User: The target is a DUF6922 domain-containing protein from the Patescibacteria group.

Target sequence: MLPASLRPLFWSYEFEKLNLEKDGPLIIRQVINYGRWEDWKWLLKNYGRGKVKKTIQATPASGFRPQALKLITLLLGAAEPKYASRSTR

Starting nanobody, numbered sequentially along the chain: QVQLVESGGGLVQAGGSLRLSCTASGYTISNYIVAWYRQAPGKERELVAAILDDGDTAYADSVKGRFTISRDNTKNTVSLQMDSLKPEDTAVYYCNAFRFGRGPEGEYNFWGQGTQVTVSS

Folding the sequences together gives this model.
Amino acid sequence: MLPASLRPLFWSYEFEKLNLEKDGPLIIRQVINYGRWEDWKWLLKNYGRGKVKKTIQATPASGFRPQALKLITLLLGAAEPKYASRSTR
Amino acid sequence: QVQLVESGGGLVQAGGSLRLSCTASGYTISNYIVAWYRQAPGKERELVAAILDDGDTAYADSVKGRFTISRDNTKNTVSLQMDSLKPEDTAVYYCNAFRFGRGPEGEYNFWGQGTQVTVSS
């Protein structure tokens, strides 16, 4: 069962029905996109760096807020997912 | 409202050092993630170093061991010590203060105007 402190990150879901194992990818995405550093520390402790990294790599980069993605990938030491679109500069 | 002022940029020879500073006014940055980004001509802006609100730090692989980010909350300042500079470190360096809001809104995201760092070979 998710810590009650995470409820604000899941405003569009039934929080009490979220399952740590079954809903892992959703939980990882929501915490990365909408959590603070303390929530990110919980995420890394609960899932481990490897699972979080794997989930990020399996998600299109457009599924993340750009600054959140840049920061989490720096913290994990991972390469950022490649974008299909070209930079205009 | 947060205003960020960068200082410390300039011209330096390869192997030299510079210390960048980012000072906030109008709000305390102790609750913010503070980061340095850089952008070289023709390249995308890249995240170089970050210091988190609890003091943890992270660095891009290209600068590890050479750059050190630090925070002085009594002066509302974050610094980037840059040692062993290389020509590829040449870029405009930007200070960013960023705080996630919990939930669908409520983030704060402030940028400085940038300071030029030029490393000659």

Model: All structures and binding outcomes here are computed predictions, not laboratory measurements.

User: The binder's CDR2 residue Asp53 grazes target Trp37. With aspartate 53 to tryptophan, is the variant or the starting reference predicted to bind more tightly?

Model: The reference, by far. The variant has no reliable pose, so its contacts are unknown. The large ring may be hard to accommodate here.

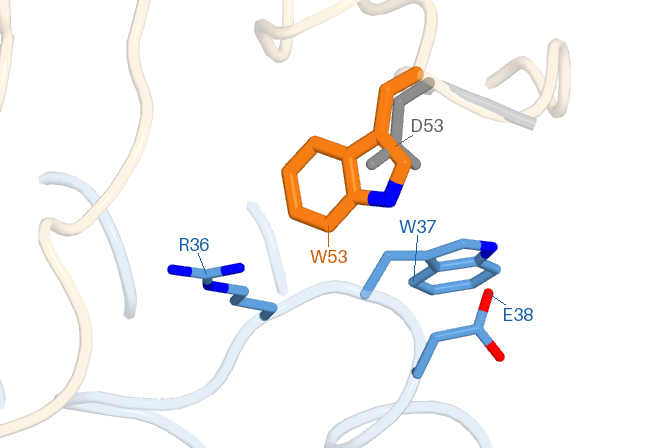
Aspartate 53 to tryptophan near Arg36, Trp37 and Glu38, with the old side chain gray, the new one orange and target residues blue. Throughout, dashed lines are the polar contacts of just the one model drawn; a bond that most other predictions lack is treated as absent in the text.

User: Asn31 in CDR1 has no steady contact, while Asp54 packs against and hydrogen-bonds to target Trp37 and forms a salt bridge with Lys41. What do asparagine 31 to aspartate and aspartate 54 to serine do to predicted affinity?

Model: They reduce it. Asp31 makes no steady contact either, and Ser54 only brushes Trp37. Losing polar bonds without replacement may explain it, though the substitutions are not separated.

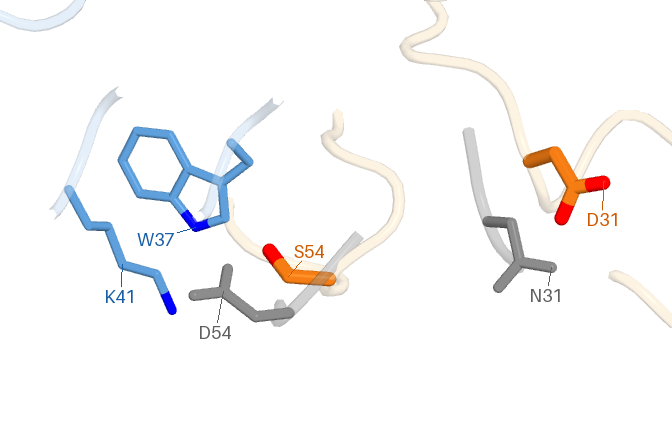
Aspartate 54 to serine and asparagine 31 to aspartate, with target Trp37 and Lys41.

User: Leu52 rests on target Trp37 and Leu75, and Asn109 in CDR3 hydrogen-bonds to Gln67. Would leucine 52 to aspartate with asparagine 109 to methionine tighten or loosen the modelled grip?

Model: Loosen it. Asp52 bonds to target Trp37 and Lys41 but leaves Leu75, while the binder's Asp54 loses its hold on Trp37. Met109 touches Gln67 without a hydrogen bond. A charge probably suits this greasy patch poorly.

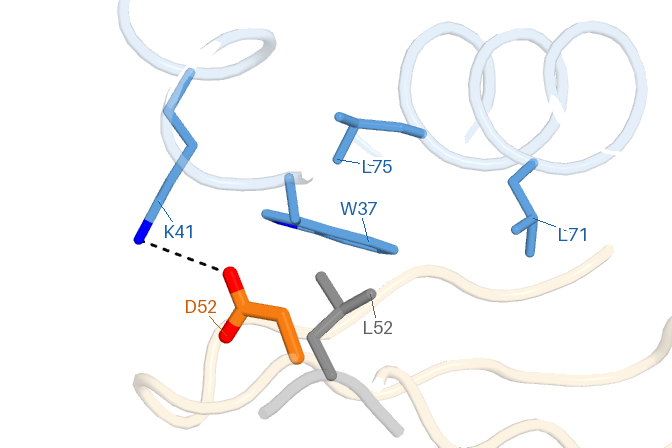
Leucine 52 to aspartate, with target Trp37, Lys41, Leu71 and Leu75.

User: In CDR3, Gly101 skims target Tyr34 and Pro104 sits on Trp11. Do glycine 101 to glutamate and proline 104 to alanine weaken or strengthen predicted binding?

Model: Neither, so the reference stays. Ala104 still meets Trp11, and Glu101 pairs with target Arg36. The binder's Arg102 gains a salt bridge to Glu38 but loses its bond to the Ser5 backbone, so the changes may cancel.

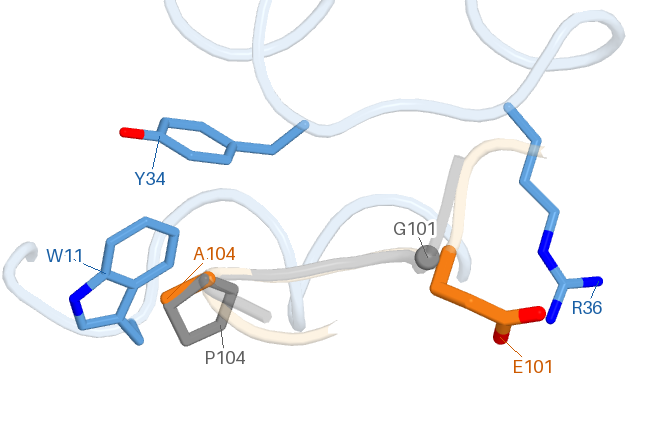
Glycine 101 to glutamate and proline 104 to alanine, with target Trp11, Tyr34 and Arg36.

User: Ala50 in CDR2 lightly touches target Leu71 and Leu74, and Asp53 grazes Trp37. Is the variant with alanine 50 to tyrosine and aspartate 53 to threonine expected to hold more tightly?

Model: Seemingly not; its grip loosens. Tyr50 packs against both leucines and hydrogen-bonds to the Leu71 backbone, while Thr53 still grazes Trp37. These contacts do not explain the decline.

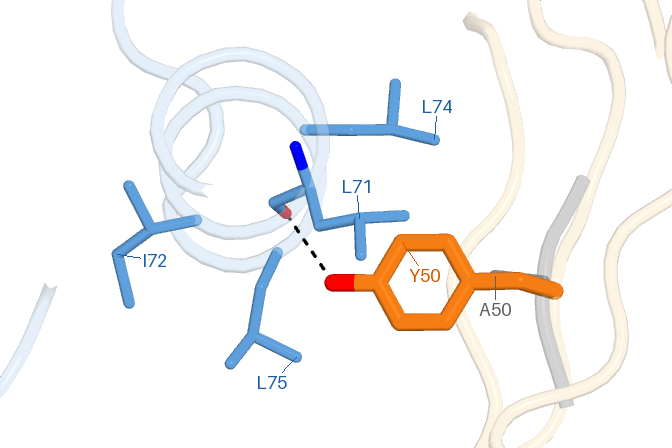
Alanine 50 to tyrosine, with target Leu71, Ile72, Leu74 and Leu75.

User: Asp54 holds target Trp37 and Lys41, and Phe98 in CDR3 lies against Gln67. Predicted verdict on aspartate 54 to arginine with phenylalanine 98 to tyrosine?

Model: Detrimental. Tyr98 touches Gln67 and Leu71, but Arg54 gives up both partners and merely brushes Glu38. A positive charge near Lys41 is a plausible cause.

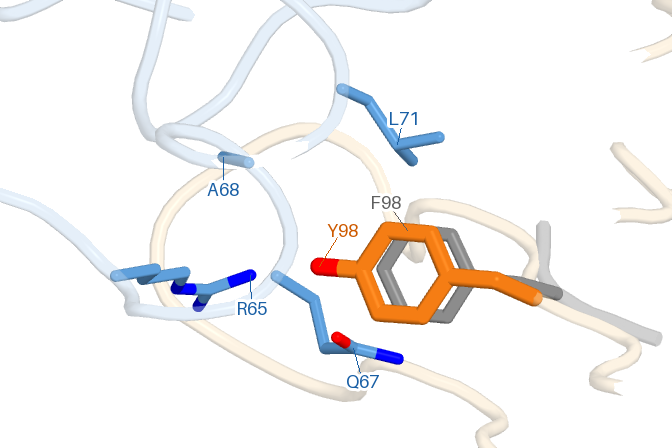
Phenylalanine 98 to tyrosine, with target Arg65, Gln67, Ala68 and Leu71.

User: Arg102 bonds to the target's Ser5 backbone, lies along Arg36 and forms a salt bridge with Asp39. With arginine 102 to threonine, which is predicted to bind more tightly, variant or reference?

Model: The reference. Thr102 only packs against Pro8, apparently lacking the reach and charge to link Ser5 and Asp39.

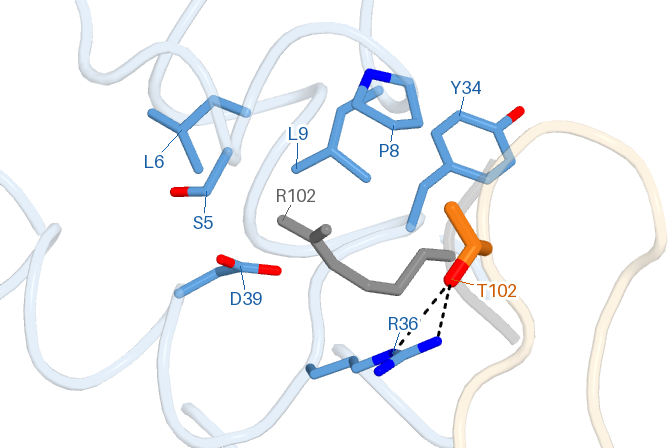
Arginine 102 to threonine, with target Ser5, Pro8, Arg36 and Asp39.

User: Asp56 in CDR2 leans on target Trp37, and Tyr108 in CDR3 has no lasting contact. What do aspartate 56 to isoleucine and tyrosine 108 to glutamate do to computed affinity?

Model: They raise it, and this variant becomes the reference. Ile56 also leans on Trp37, and a nonpolar side chain likely suits that ring better. Glu108 makes no steady contact, but an indirect contribution remains possible.

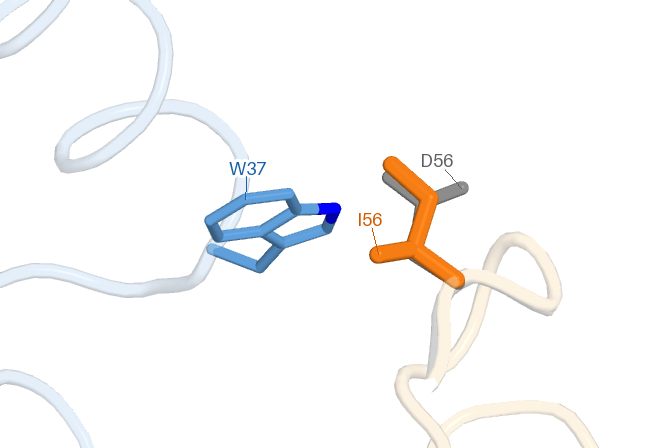
Aspartate 56 to isoleucine, with target Trp37.

User: Phe98 now touches target Gln67 and Leu71, and Pro104 sits on Trp11. Would phenylalanine 98 to arginine with proline 104 to isoleucine tighten or loosen the predicted grip?

Model: Loosen it sharply. Ile104 keeps Trp11, but Arg98 loses Leu71. The binder's Asn96 also loses its hydrogen bond to Gln67, and Phe100 its backbone bond to Arg36, suggesting that the pair unsettles CDR3.

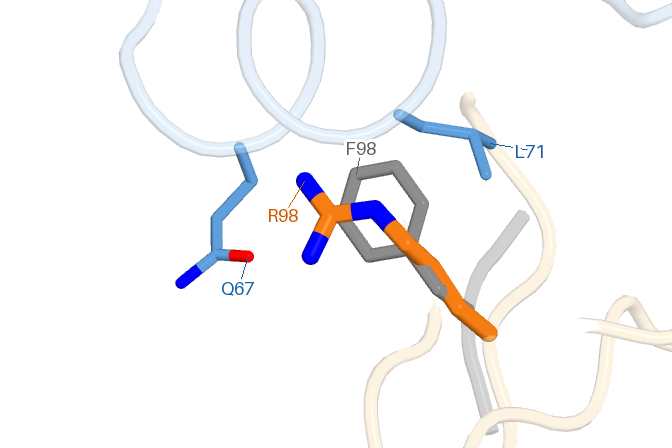
Phenylalanine 98 to arginine, with target Gln67 and Leu71.

User: From those same contacts with Gln67 and Leu71, does phenylalanine 98 to valine alone weaken or strengthen modelled binding?

Model: It strengthens it greatly, giving a new reference. Val98 packs only on Gln67, and the binder's Phe100 leaves target Gly35. Fewer contacts do not explain the gain, though valine may ease crowding beside Phe100.

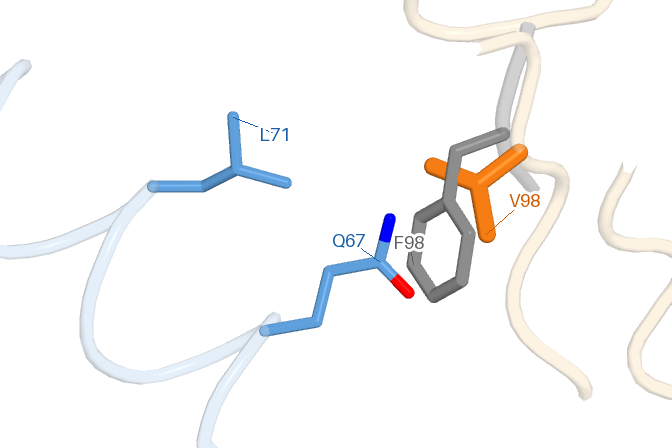
Phenylalanine 98 to valine, with target Gln67 and Leu71.

User: Leu52 contacts target Trp37 and Leu75. Phe100 packs against Trp40, Ala68 and Leu71, and its backbone bonds to Arg36. With leucine 52 to phenylalanine and phenylalanine 100 to glycine, is the variant expected to hold more tightly?

Model: Seemingly yes, and both carry forward. Phe52 keeps leucine's partners and adds Trp40. Gly100 retains the Arg36 bond and gains a backbone bond to target Gly35, while Arg102 gains one to Tyr34. Perhaps CDR3 settles closer as Phe52 takes over Trp40, but neither substitution can be credited alone.

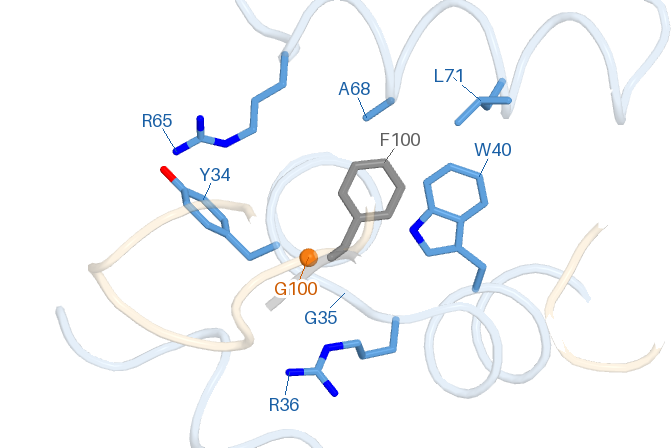
Phenylalanine 100 to glycine, with target Gly35, Arg36, Trp40, Ala68 and Leu71.

User: Asn96 now grazes target Gln67, and Arg99 lies against Arg36 despite their like charges. Predicted verdict on asparagine 96 to arginine with arginine 99 to glutamate?

Model: Strongly detrimental. Arg96 packs on Gln67, but Glu99 finds no steady partner, not even Arg36. Gly100 loses its bond to target Gly35, so the loop may have shifted.

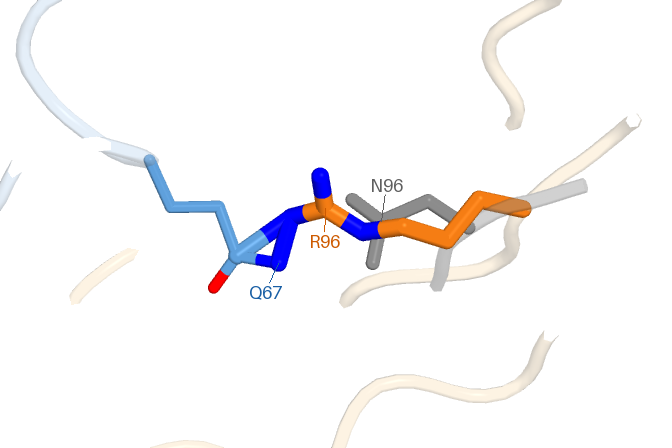
Asparagine 96 to arginine, with target Gln67.

User: Asp53 now packs on target Trp37, and Glu107 in CDR3 on Arg65. With aspartate 53 to tryptophan and glutamate 107 to valine, is the variant or the reference predicted to bind more tightly?

Model: The reference, by a wide margin. Trp53 spreads over Arg36, Trp37 and Glu38, and Val107 still meets Arg65, but CDR3 loses its bonds to target Gly35 and Ser5. Tryptophan here also fares badly alone, making its bulk the likelier cause.

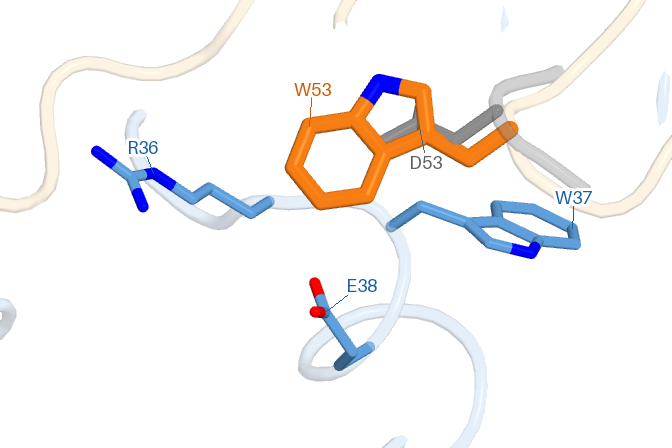
Aspartate 53 to tryptophan, with target Arg36, Trp37 and Glu38.

User: Phe52 covers target Trp37, Trp40 and Leu75, while Gly106 in CDR3 skims Asn33, Tyr34 and Arg65. What do phenylalanine 52 to leucine and glycine 106 to phenylalanine do to predicted affinity?

Model: They reduce it greatly. Leu52 misses Trp40, Phe106 finds no steady contact, and Gly100 loses its bond to target Gly35. Poorer packing, a less flexible loop or both could be responsible.

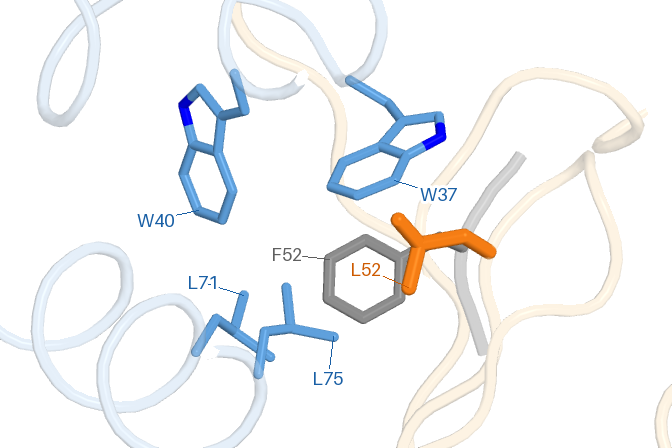
Phenylalanine 52 to leucine, with target Trp37, Trp40, Leu71 and Leu75.

User: Val98 now just brushes target Leu71. Would valine 98 to tyrosine tighten or loosen the computed grip?

Model: Neither, likely, so valine stays. Tyr98 packs against Gln67, Ala68 and Leu71, and the binder's Glu107 forms a salt bridge with Arg65. With Phe100 gone there may be room for a ring, but filling it brings no evident benefit.

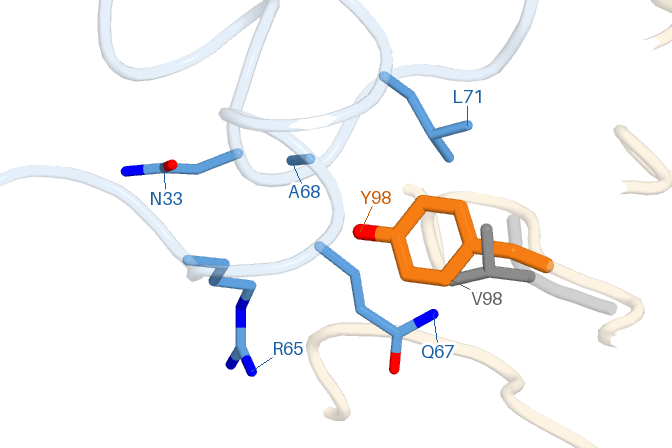
Valine 98 to tyrosine, with target Arg65, Gln67, Ala68 and Leu71.

User: Tyr59 in CDR2 grazes target Leu74. Arg102 bonds to Ser5, Tyr34 and Asp39 and packs on Leu9 and Arg36. Do tyrosine 59 to phenylalanine and arginine 102 to leucine weaken or strengthen predicted binding?

Model: They weaken it. Phe59 grazes Leu74 as before, but Leu102 only brushes Tyr34, and Gly100 loses its bond to target Gly35. As with threonine, losing arginine's polar network is the probable cause.

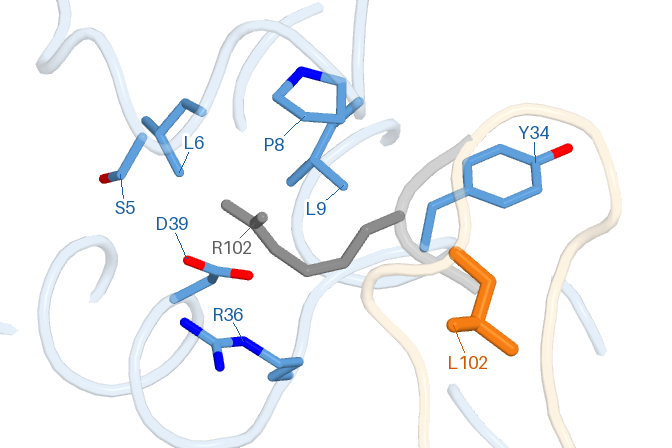
Arginine 102 to leucine, with target Ser5, Leu9, Tyr34, Arg36 and Asp39.

User: Asp54 still bonds to target Trp37 and Lys41. Is the aspartate 54 to tyrosine variant expected to hold more tightly?

Model: Seemingly not; its grip stays similar, and aspartate is kept. Tyr54 has no steady contact, but the binder's Asp53 takes over the hydrogen bond to Trp37 and Phe52 reaches Leu71. These neighbors may compensate.

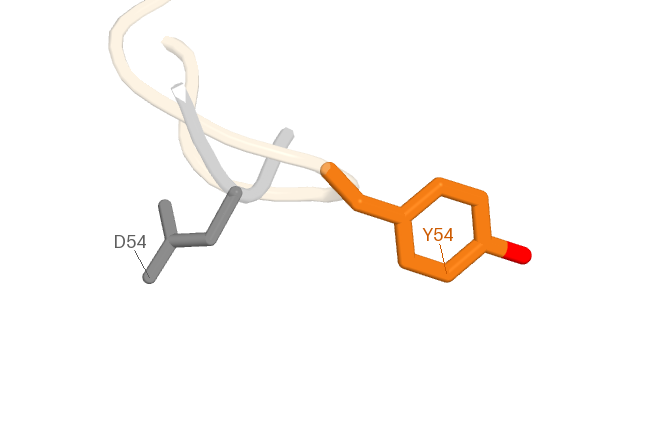
Aspartate 54 to tyrosine, with the old binder laid onto the new pose and no target residue close enough to draw.

User: The binder's Ala35 in CDR1 and Val98 both lightly touch target Leu71. Predicted verdict on alanine 35 to threonine with valine 98 to methionine?

Model: Detrimental. Thr35 remains a light contact and Met98 packs on Gln67 and Leu71, but Gly100 loses its bond to target Gly35. Since tyrosine fits at 98, size there alone is an unlikely explanation.

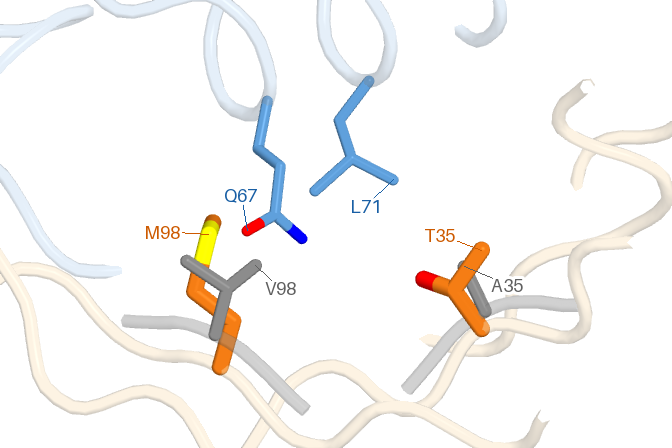
Valine 98 to methionine and alanine 35 to threonine, with target Gln67 and Leu71.

User: Gly100 bonds through its backbone to target Gly35 and Arg36, and Gly103 skims Pro8, Trp11 and Tyr34. With glycine 100 to aspartate and glycine 103 to serine, is the variant or the reference predicted to bind more tightly?

Model: The reference, by far. Asp100 keeps the Arg36 bond, touches Tyr34 and pairs with Arg65, while Ser103 grazes Tyr34. However, the Gly35 bond disappears, as do Arg102's bonds to target Ser5 and Tyr34. The glycines probably let this loop fit closely.

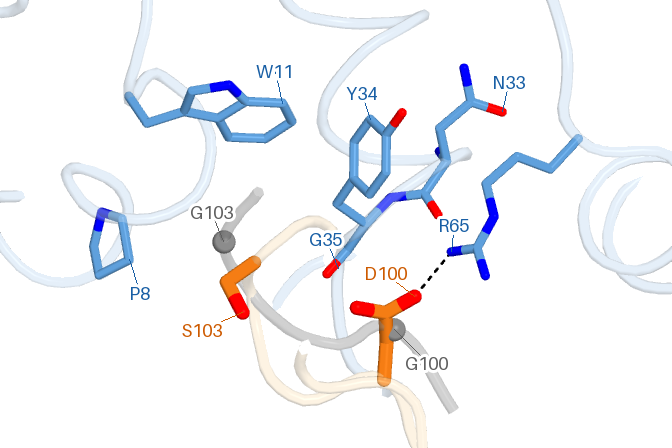
Glycine 100 to aspartate and glycine 103 to serine, with target Trp11, Tyr34, Gly35 and Arg65.

User: Which design is best overall, and what does this target want?

Model: The best carries leucine 52 to phenylalanine, aspartate 56 to isoleucine, phenylalanine 98 to valine, phenylalanine 100 to glycine and tyrosine 108 to glutamate. It is predicted to bind far better than the start, with a confidently modelled interface.

Its sequence: QVQLVESGGGLVQAGGSLRLSCTASGYTISNYIVAWYRQAPGKERELVAAIFDDGITAYADSVKGRFTISRDNTKNTVSLQMDSLKPEDTAVYYCNAVRGGRGPEGEENFWGQGTQVTVSS

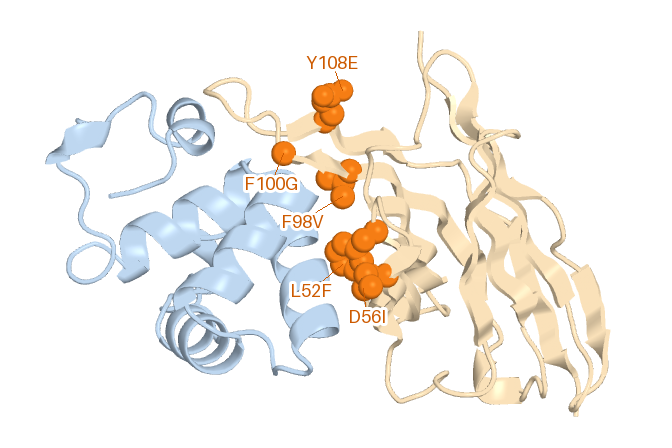
The whole final complex, with the target pale blue, the binder pale orange and side chains that differ from the start as orange spheres.

The predictions favor nonpolar cover for the target's Trp37, Trp40, Leu71, Leu74 and Leu75, supplied by the binder's Phe52 and Ile56 together with Ile33, Leu47 and Ala58. At the edge, Asp54 bonds to target Trp37 and Lys41, though tyrosine is tolerated there.

In CDR3 they favor arginine at 102, reaching target Ser5 and Asp39, and a flexible backbone lying along Tyr34, Gly35 and Arg36. Every variant that loses the bond from Gly100 to target Gly35 has weaker predicted binding. Position 98 favors valine, with tyrosine comparable once position 100 is glycine.

The predictions argue against tryptophan at 53 and against replacing Arg102. Less certainly, because these substitutions come in pairs, they disfavor aspartate at 52, arginine at 54, 96 or 98, glutamate at 99, and side chains at the glycines in positions 100, 103 and 106. Extra contacts or salt bridges bring no predicted gain when they cost the CDR3 backbone its fit.